# Mutating a nanobody against G/U mismatch-specific DNA glycosylase

The target is a bacterial G/U mismatch-specific DNA glycosylase: MSGATEGLEDILAEGLSVIFCGINPGLLAKAQGHHFAGRGNRFWRTLHLAGFTAQPVSPENDRSILGYHCGLTTVVARPTARADQLTAQEFEAVAVEFEQKIARYAPRHVAFLGKVAYAGLSGQKVIEWGLQPRTFGGAAAWVLPNPSGRNLAFTLEQLVAAYRQLHRAAR

Starting nanobody: EVQLVESGGGLVQAGGSLRLSCVASGITGGLNFAAWYRQPPGNERDWVATIARGKTYYADSVKGRFTVSRDNAKNTLYLQMNSLEPEDTATYYCWDSDRRIWGQGTLVTVSS

The two are predicted to dock like this:
Amino acid sequence: MSGATEGLEDILAEGLSVIFCGINPGLLAKAQGHHFAGRGNRFWRTLHLAGFTAQPVSPENDRSILGYHCGLTTVVARPTARADQLTAQEFEAVAVEFEQKIARYAPRHVAFLGKVAYAGLSGQKVIEWGLQPRTFGGAAAWVLPNPSGRNLAFTLEQLVAAYRQLHRAAR
Amino acid sequence: EVQLVESGGGLVQAGGSLRLSCVASGITGGLNFAAWYRQPPGNERDWVATIARGKTYYADSVKGRFTVSRDNAKNTLYLQMNSLEPEDTATYYCWDSDRRIWGQGTLVTVSS
């Protein structure tokens, strides 16, 4: 019973440089208990190539990201095969509590990995990539491309370029 | 002139213990986000342990045998390594996340 309602454990500490916010767990990530563990997911390689980590991080070592002053969470806890299976109501239902969580941890930056979660949390219909004009929970808010291998709109090089903008700002 | 200097490496027999130190010079604010990595001969660096605002995290291969700690009054990160195995042979590096610097490394050799 309990496994069906649990998401991924957050990897957070107070005062981080960046908290990366995935939309929700993929099914493989949930099964393994590690963030971005899905086959073909480009998150860990993108982080390394953008300069956040000294080497590629294997998903089983996802907790090591704290040693790079970065953390991980998901906006919606419910695991799905695809993020488009989530409803707008699911994002609306968590919006207040999620922003309060970000405020409690007080990171300098928060990065939403895809426009869908940020749209649902903010109520905005038109969202540009990159740094947002408003803060979220007191943090500078960024919207970056979803690193999933299912996101064919972005090549690895384009992902790296987008994430590198945040890395430079977070230095 | 921020520097991290590791020490305490050496030759030890399997089953033995070593304590590594990483002294940070030229810093203020302590070592709040720091880690140990190791590079086995001919391989890439592997994560060993992280300390983040007082909480500690370990790679599965060292959990229960290694302990990371710090003394911020001395700007020093420690790695206590017990029950050493030949597979622990590596150059051990200290990483300071706030300043994004590596130490020069200290060699640990575990003989069978």

All structures and effects described here are computed predictions that have not been verified by measurement.

1. Consider A52G/Y57F, which is predicted to worsen binding greatly. In the parent, the best design so far, CDR2 residues Ala52 and Tyr57 rest against target Leu66, and Tyr57 also meets target Arg63. The mutations remove only a methyl and a hydroxyl, yet the variant cannot be placed reliably. Glycine may loosen the loop, but the two effects cannot be separated.

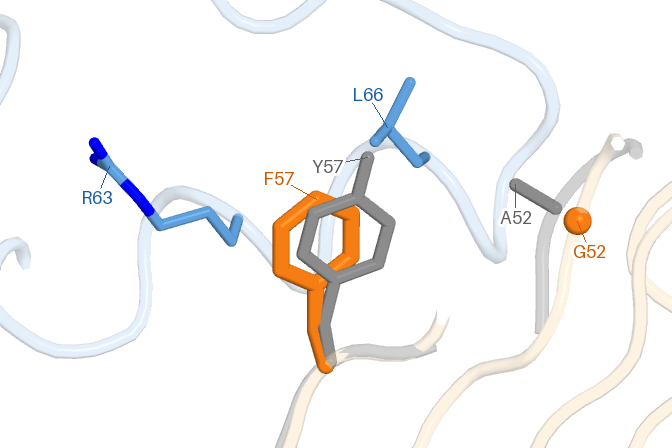
A52G/Y57F on the parent's pose near Arg63 and Leu66, with old side chains gray, new ones orange and target residues blue. Only one of the repeated predictions is pictured each time, with dashes for its possible hydrogen bonds; the text goes by what most predictions agree on, which may be fewer bonds.

2. The sequence containing Y57H/D98A is predicted to bind far more loosely. Histidine offers target Arg63 and Leu66 a smaller ring, while alanine cannot make the hydrogen bond from CDR3 Asp98 to target His69. Either change could explain why no convincing complex emerges.

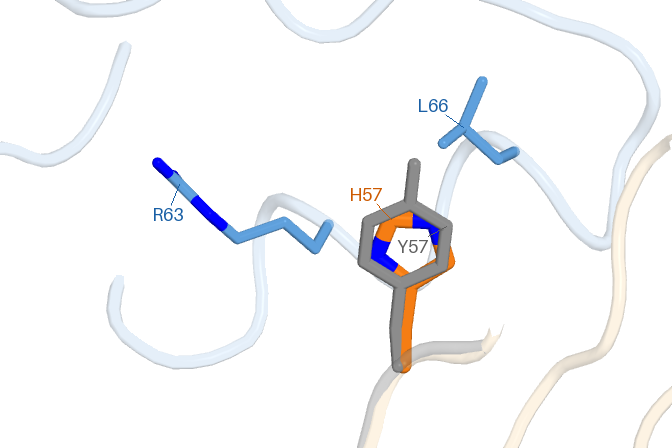
Y57H on the parent's pose, beside target Arg63 and Leu66.

3. When K55R/W95T is modeled, the complex is strongly destabilized. CDR2 Lys55 has no stable contact in the parent, whereas CDR3 Trp95 lies against target Tyr68 and hydrogen-bonds to the backbone of target Gly67. The variant's placement is uncertain, so the contacts cannot show which mutation is responsible, or whether it takes both.

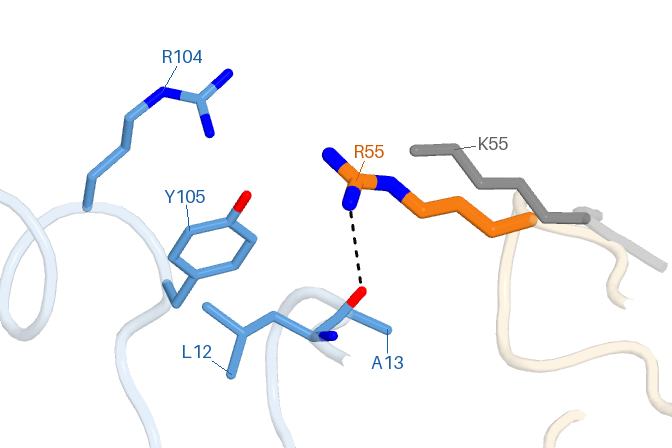
K55R with target Leu12, Ala13, Arg104 and Tyr105.

4. Consider F33Y/D98G, which is expected to weaken binding sharply. CDR1 Phe33 nestles against target Ala13, Leu16 and His69, a largely nonpolar patch that may accommodate a hydroxyl poorly. Glycine also removes the binder side chain that hydrogen-bonds to His69. The model finds no dependable arrangement.

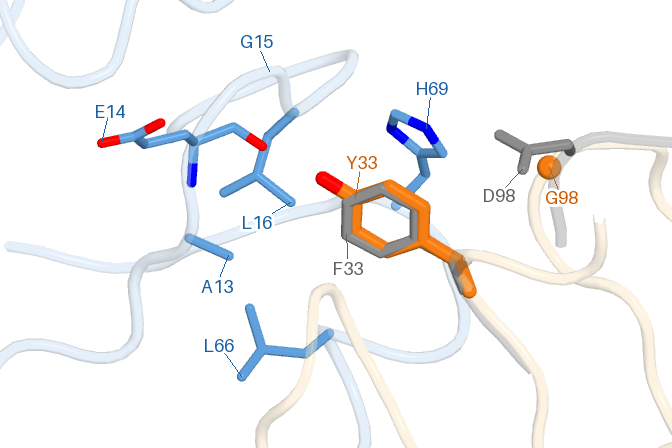
F33Y/D98G on the parent's pose, near target Ala13, Leu16 and His69.

5. The sequence containing D98T/R100Y is computed to bind much more loosely. In the parent's CDR3, Asp98 hydrogen-bonds to target His69, while Arg100 only grazes target Gly51, Phe52 and His167. Losing aspartate seems the likelier cost, though the variant's position is too uncertain to tell.

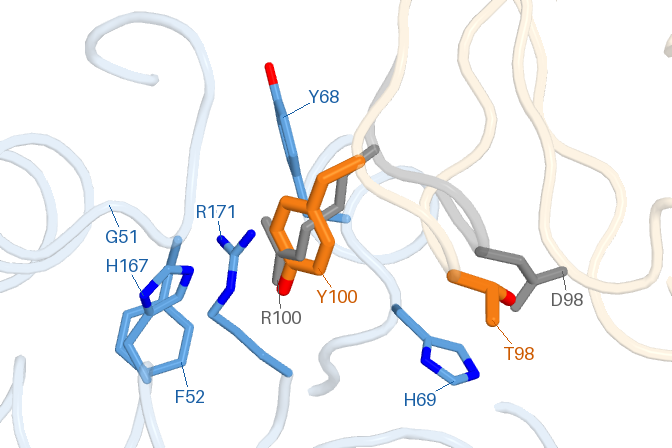
D98T/R100Y with target Gly51, Phe52, His69 and His167.

6. When R53P/S97Q is modeled, the complex is greatly destabilized and has no clear geometry. In the parent, CDR2 Arg53 hydrogen-bonds to the target backbone at Glu14, and CDR3 Ser97 does so at Gly67 and His69. Proline may distort its loop, and glutamine may be too long for serine's place.

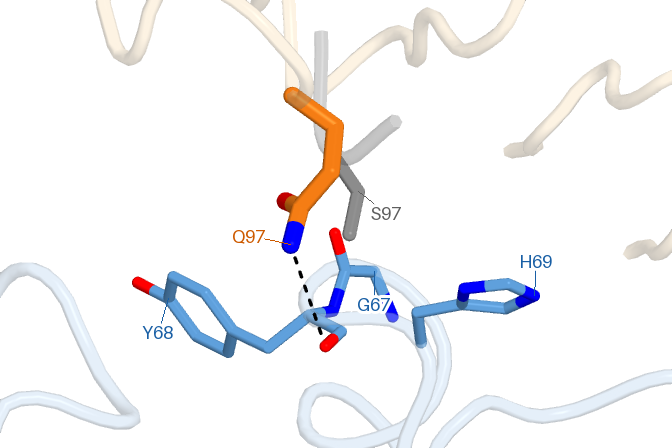
S97Q beside target Gly67, Tyr68 and His69.

7. Consider W95T/S97A, which is predicted to improve binding. Both binder positions give up hydrogen bonds to the target backbone. Thr95 makes no lasting contact, while Ala97 sits against target Tyr68 and His69, where a methyl may suit the rings. W95T also appears in trial 3, so its effect depends on context or is outweighed by the accompanying mutation. This variant becomes the parent.

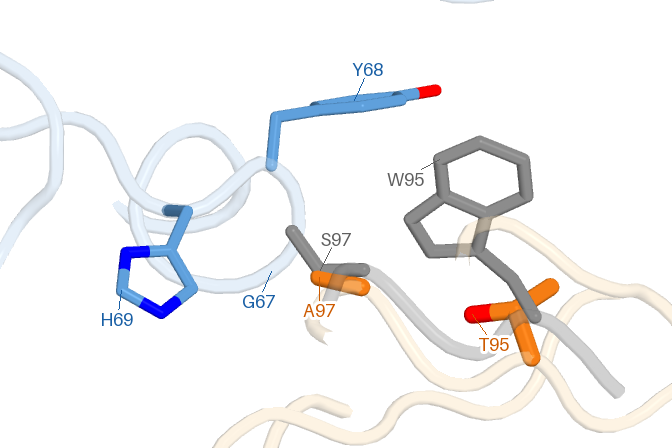
W95T/S97A beside target Gly67, Tyr68 and His69.

8. The sequence containing R53L/D98N is expected to bind far less tightly, and it cannot be positioned with confidence. Leucine puts a nonpolar side chain where binder Arg53 touches target Glu14 and bonds to its backbone. Asparagine keeps the shape of binder Asp98 but drops its charge, which may matter to target His69.

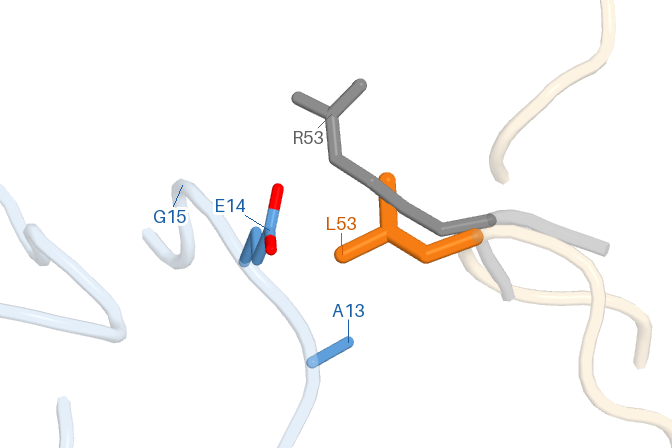
R53L on the parent's pose, near target Ala13, Glu14 and Gly15.

9. When R53N/Y57E is modeled, the complex is stabilized. Binder Asn53 keeps the hydrogen bond to the backbone of target Glu14. Glu57 gives up tyrosine's contact with target Leu66 but forms a salt bridge with target Arg63, a plausible source of the gain. Binder Lys55 now reaches Leu66 and the backbone of target Leu12, and the backbone of binder Tyr58 hydrogen-bonds to Arg63. Both mutations carry forward.

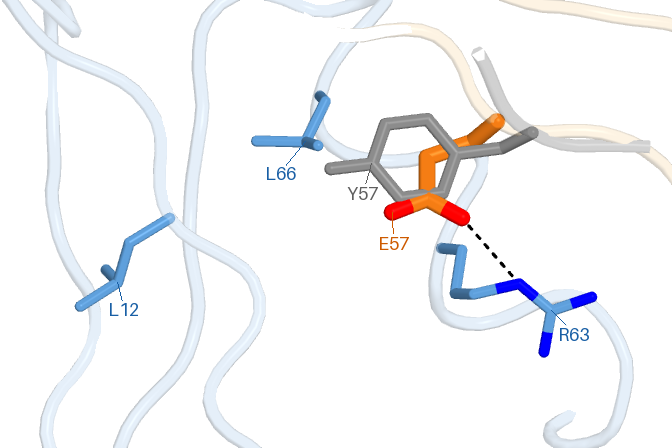
Y57E with target Leu12, Arg63 and Leu66.

10. Consider F33Y/E57Y, which is predicted to worsen binding severely, leaving no trustworthy complex. Restoring binder Tyr57 removes the charge that pairs with target Arg63. F33Y again adds a hydroxyl to the ring lying against target Leu16 and His69. Both may contribute.

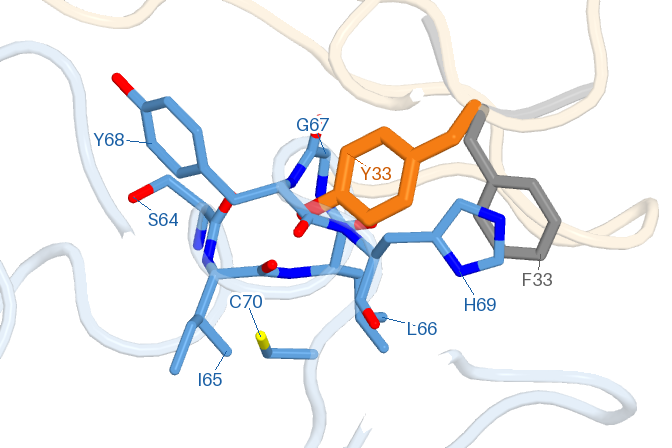
F33Y on the parent's pose, near target Leu66, Gly67, Tyr68 and His69.

11. The sequence containing K55R/A59G is predicted to bind more tightly. Binder Arg55 keeps lysine's contacts with target Leu12 and Leu66 and adds a hydrogen bond to the backbone of target Asp10, probably because its guanidinium group offers several spaced donors. CDR2 Ala59 only brushes target Asn61, and glycine makes no persistent contact, though its flexibility could help. Both mutations join the parent.

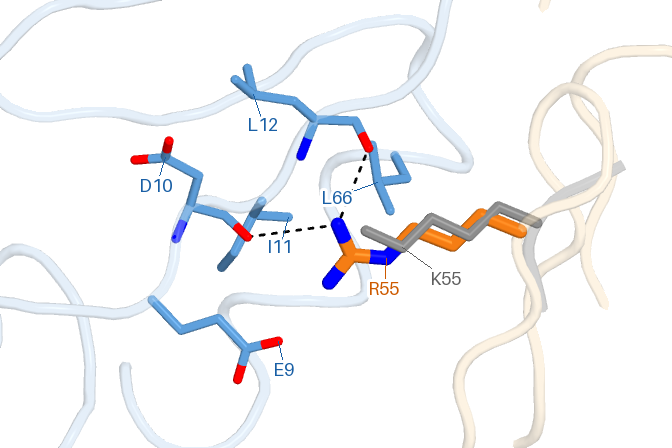
K55R with target Asp10, Leu12 and Leu66.

12. When F33G/Y58A is modeled, the complex is heavily destabilized. Without its ring, binder position 33 loses target Leu16 and merely skims Gly67 and His69. Binder Ala58 loses the backbone bond to target Arg63. New contacts appear elsewhere, but framework Tyr37 and Arg45 lose hydrogen bonds to target Tyr68 and Gln55, suggesting that the nanobody shifts.

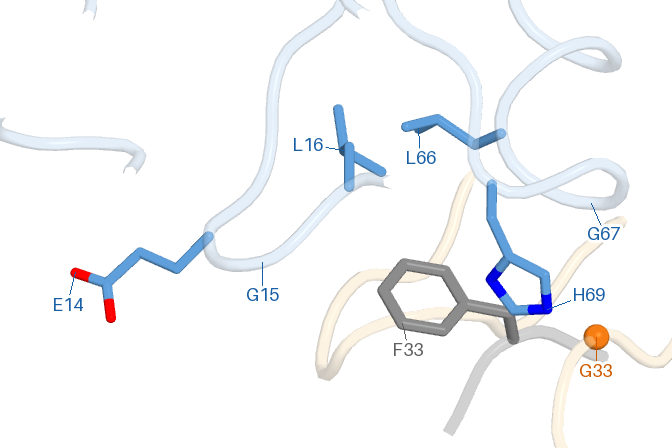
F33G with target Leu16, Gly67 and His69.

13. Consider Y58L/D98S, which is expected to worsen binding. Binder Leu58 retains the backbone bond to target Arg63, but Ser98 hardly reaches target His69, making that lost hydrogen bond a likely cause. Binder Arg55 gains a salt bridge with target Glu9, while binder Thr50, Arg100 and Trp102 lose contact with target Gly67, Arg171 and Ala54, respectively.

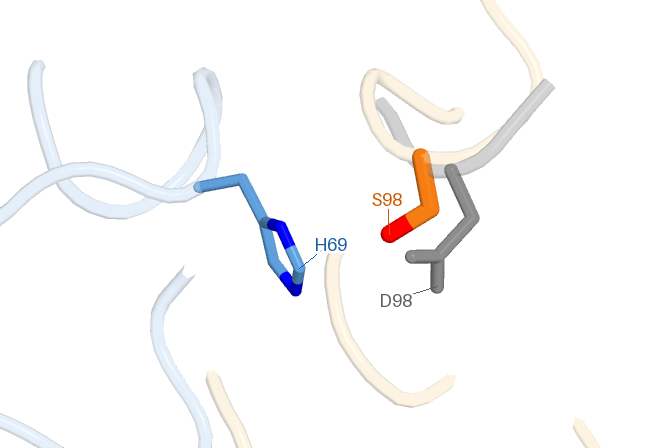
D98S beside target His69.

14. The sequence containing A97N/D98R is computed to bind far more weakly, with no settled orientation. Asparagine may crowd the spot where binder Ala97 meets target Tyr68 and His69. Arginine replaces the short, acidic partner of His69 with a long, positive side chain.

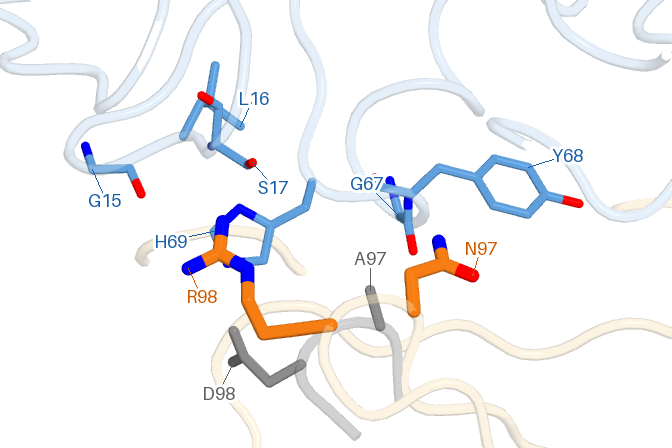
A97N/D98R on the parent's pose, near target Gly67, Tyr68 and His69.

15. When R55Y/E57L is modeled, the complex is sharply destabilized and its geometry becomes uncertain. Tyrosine is unlikely to reproduce arginine's bonds to the target backbone at Asp10 and Leu12, and leucine cannot form a salt bridge with target Arg63.

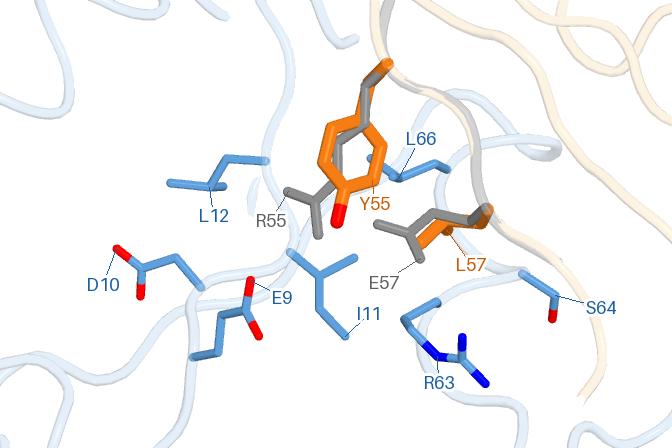
R55Y/E57L on the parent's pose, near target Asp10, Leu12, Arg63 and Leu66.

16. Consider A52T/Y58V, which is predicted to weaken binding greatly and yields no reliable placement. Threonine may be too bulky where binder Ala52 meets target Leu66. Binder Tyr58 bonds to target Arg63 through its backbone, whose shape a beta-branched valine could alter.

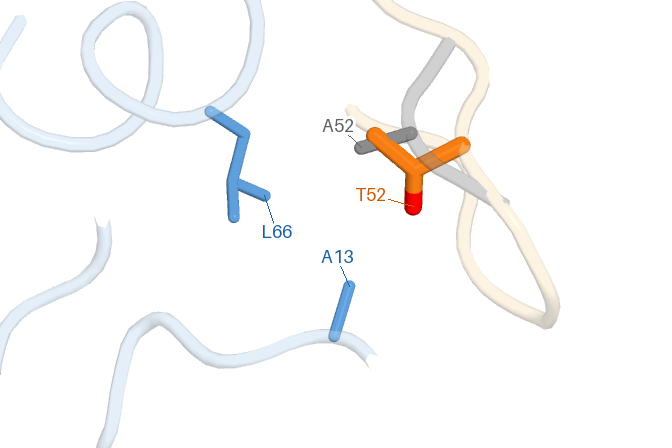
A52T beside target Ala13 and Leu66.

The best design comes from trial 11. It carries R53N/K55R/Y57E/A59G/W95T/S97A and is predicted to bind far better than the starting nanobody, with a confidently modeled interface.

Final sequence: EVQLVESGGGLVQAGGSLRLSCVASGITGGLNFAAWYRQPPGNERDWVATIANGRTEYGDSVKGRFTVSRDNAKNTLYLQMNSLEPEDTATYYCTDADRRIWGQGTLVTVSS

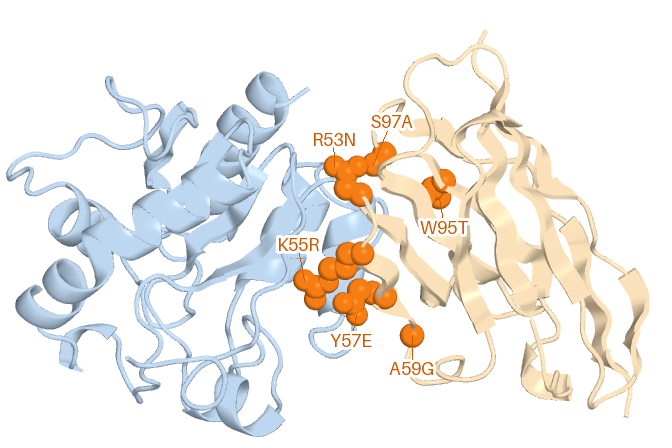
The final complex, with the target pale blue, the binder pale orange and side chains that differ from the start as orange spheres.

Against this target, the predictions favor a CDR2 with polar partners for exposed backbone and charge: Asn53 for target Glu14, Arg55 for target Asp10 and Leu12, and Glu57 for target Arg63, which also pairs with framework Asp60. They favor close nonpolar contacts too, with binder Phe33 on target Leu16 and His69, a small Ala52 on target Leu66, and Ala97, accompanied by Thr95, on target Tyr68 and His69. Binder Asp98 supplies a hydrogen bond to His69. Framework Tyr37, Arg45 and Trp47 also support the interface but are untested.

The predictions disfavor replacing binder Phe33 or Asp98, resizing Ala52, enlarging residue 97, and removing the polar contacts at 53, 55 and 57. Every variant replacing Tyr58 also fares worse. Because all mutations come in pairs, each of these single-position preferences remains an inference.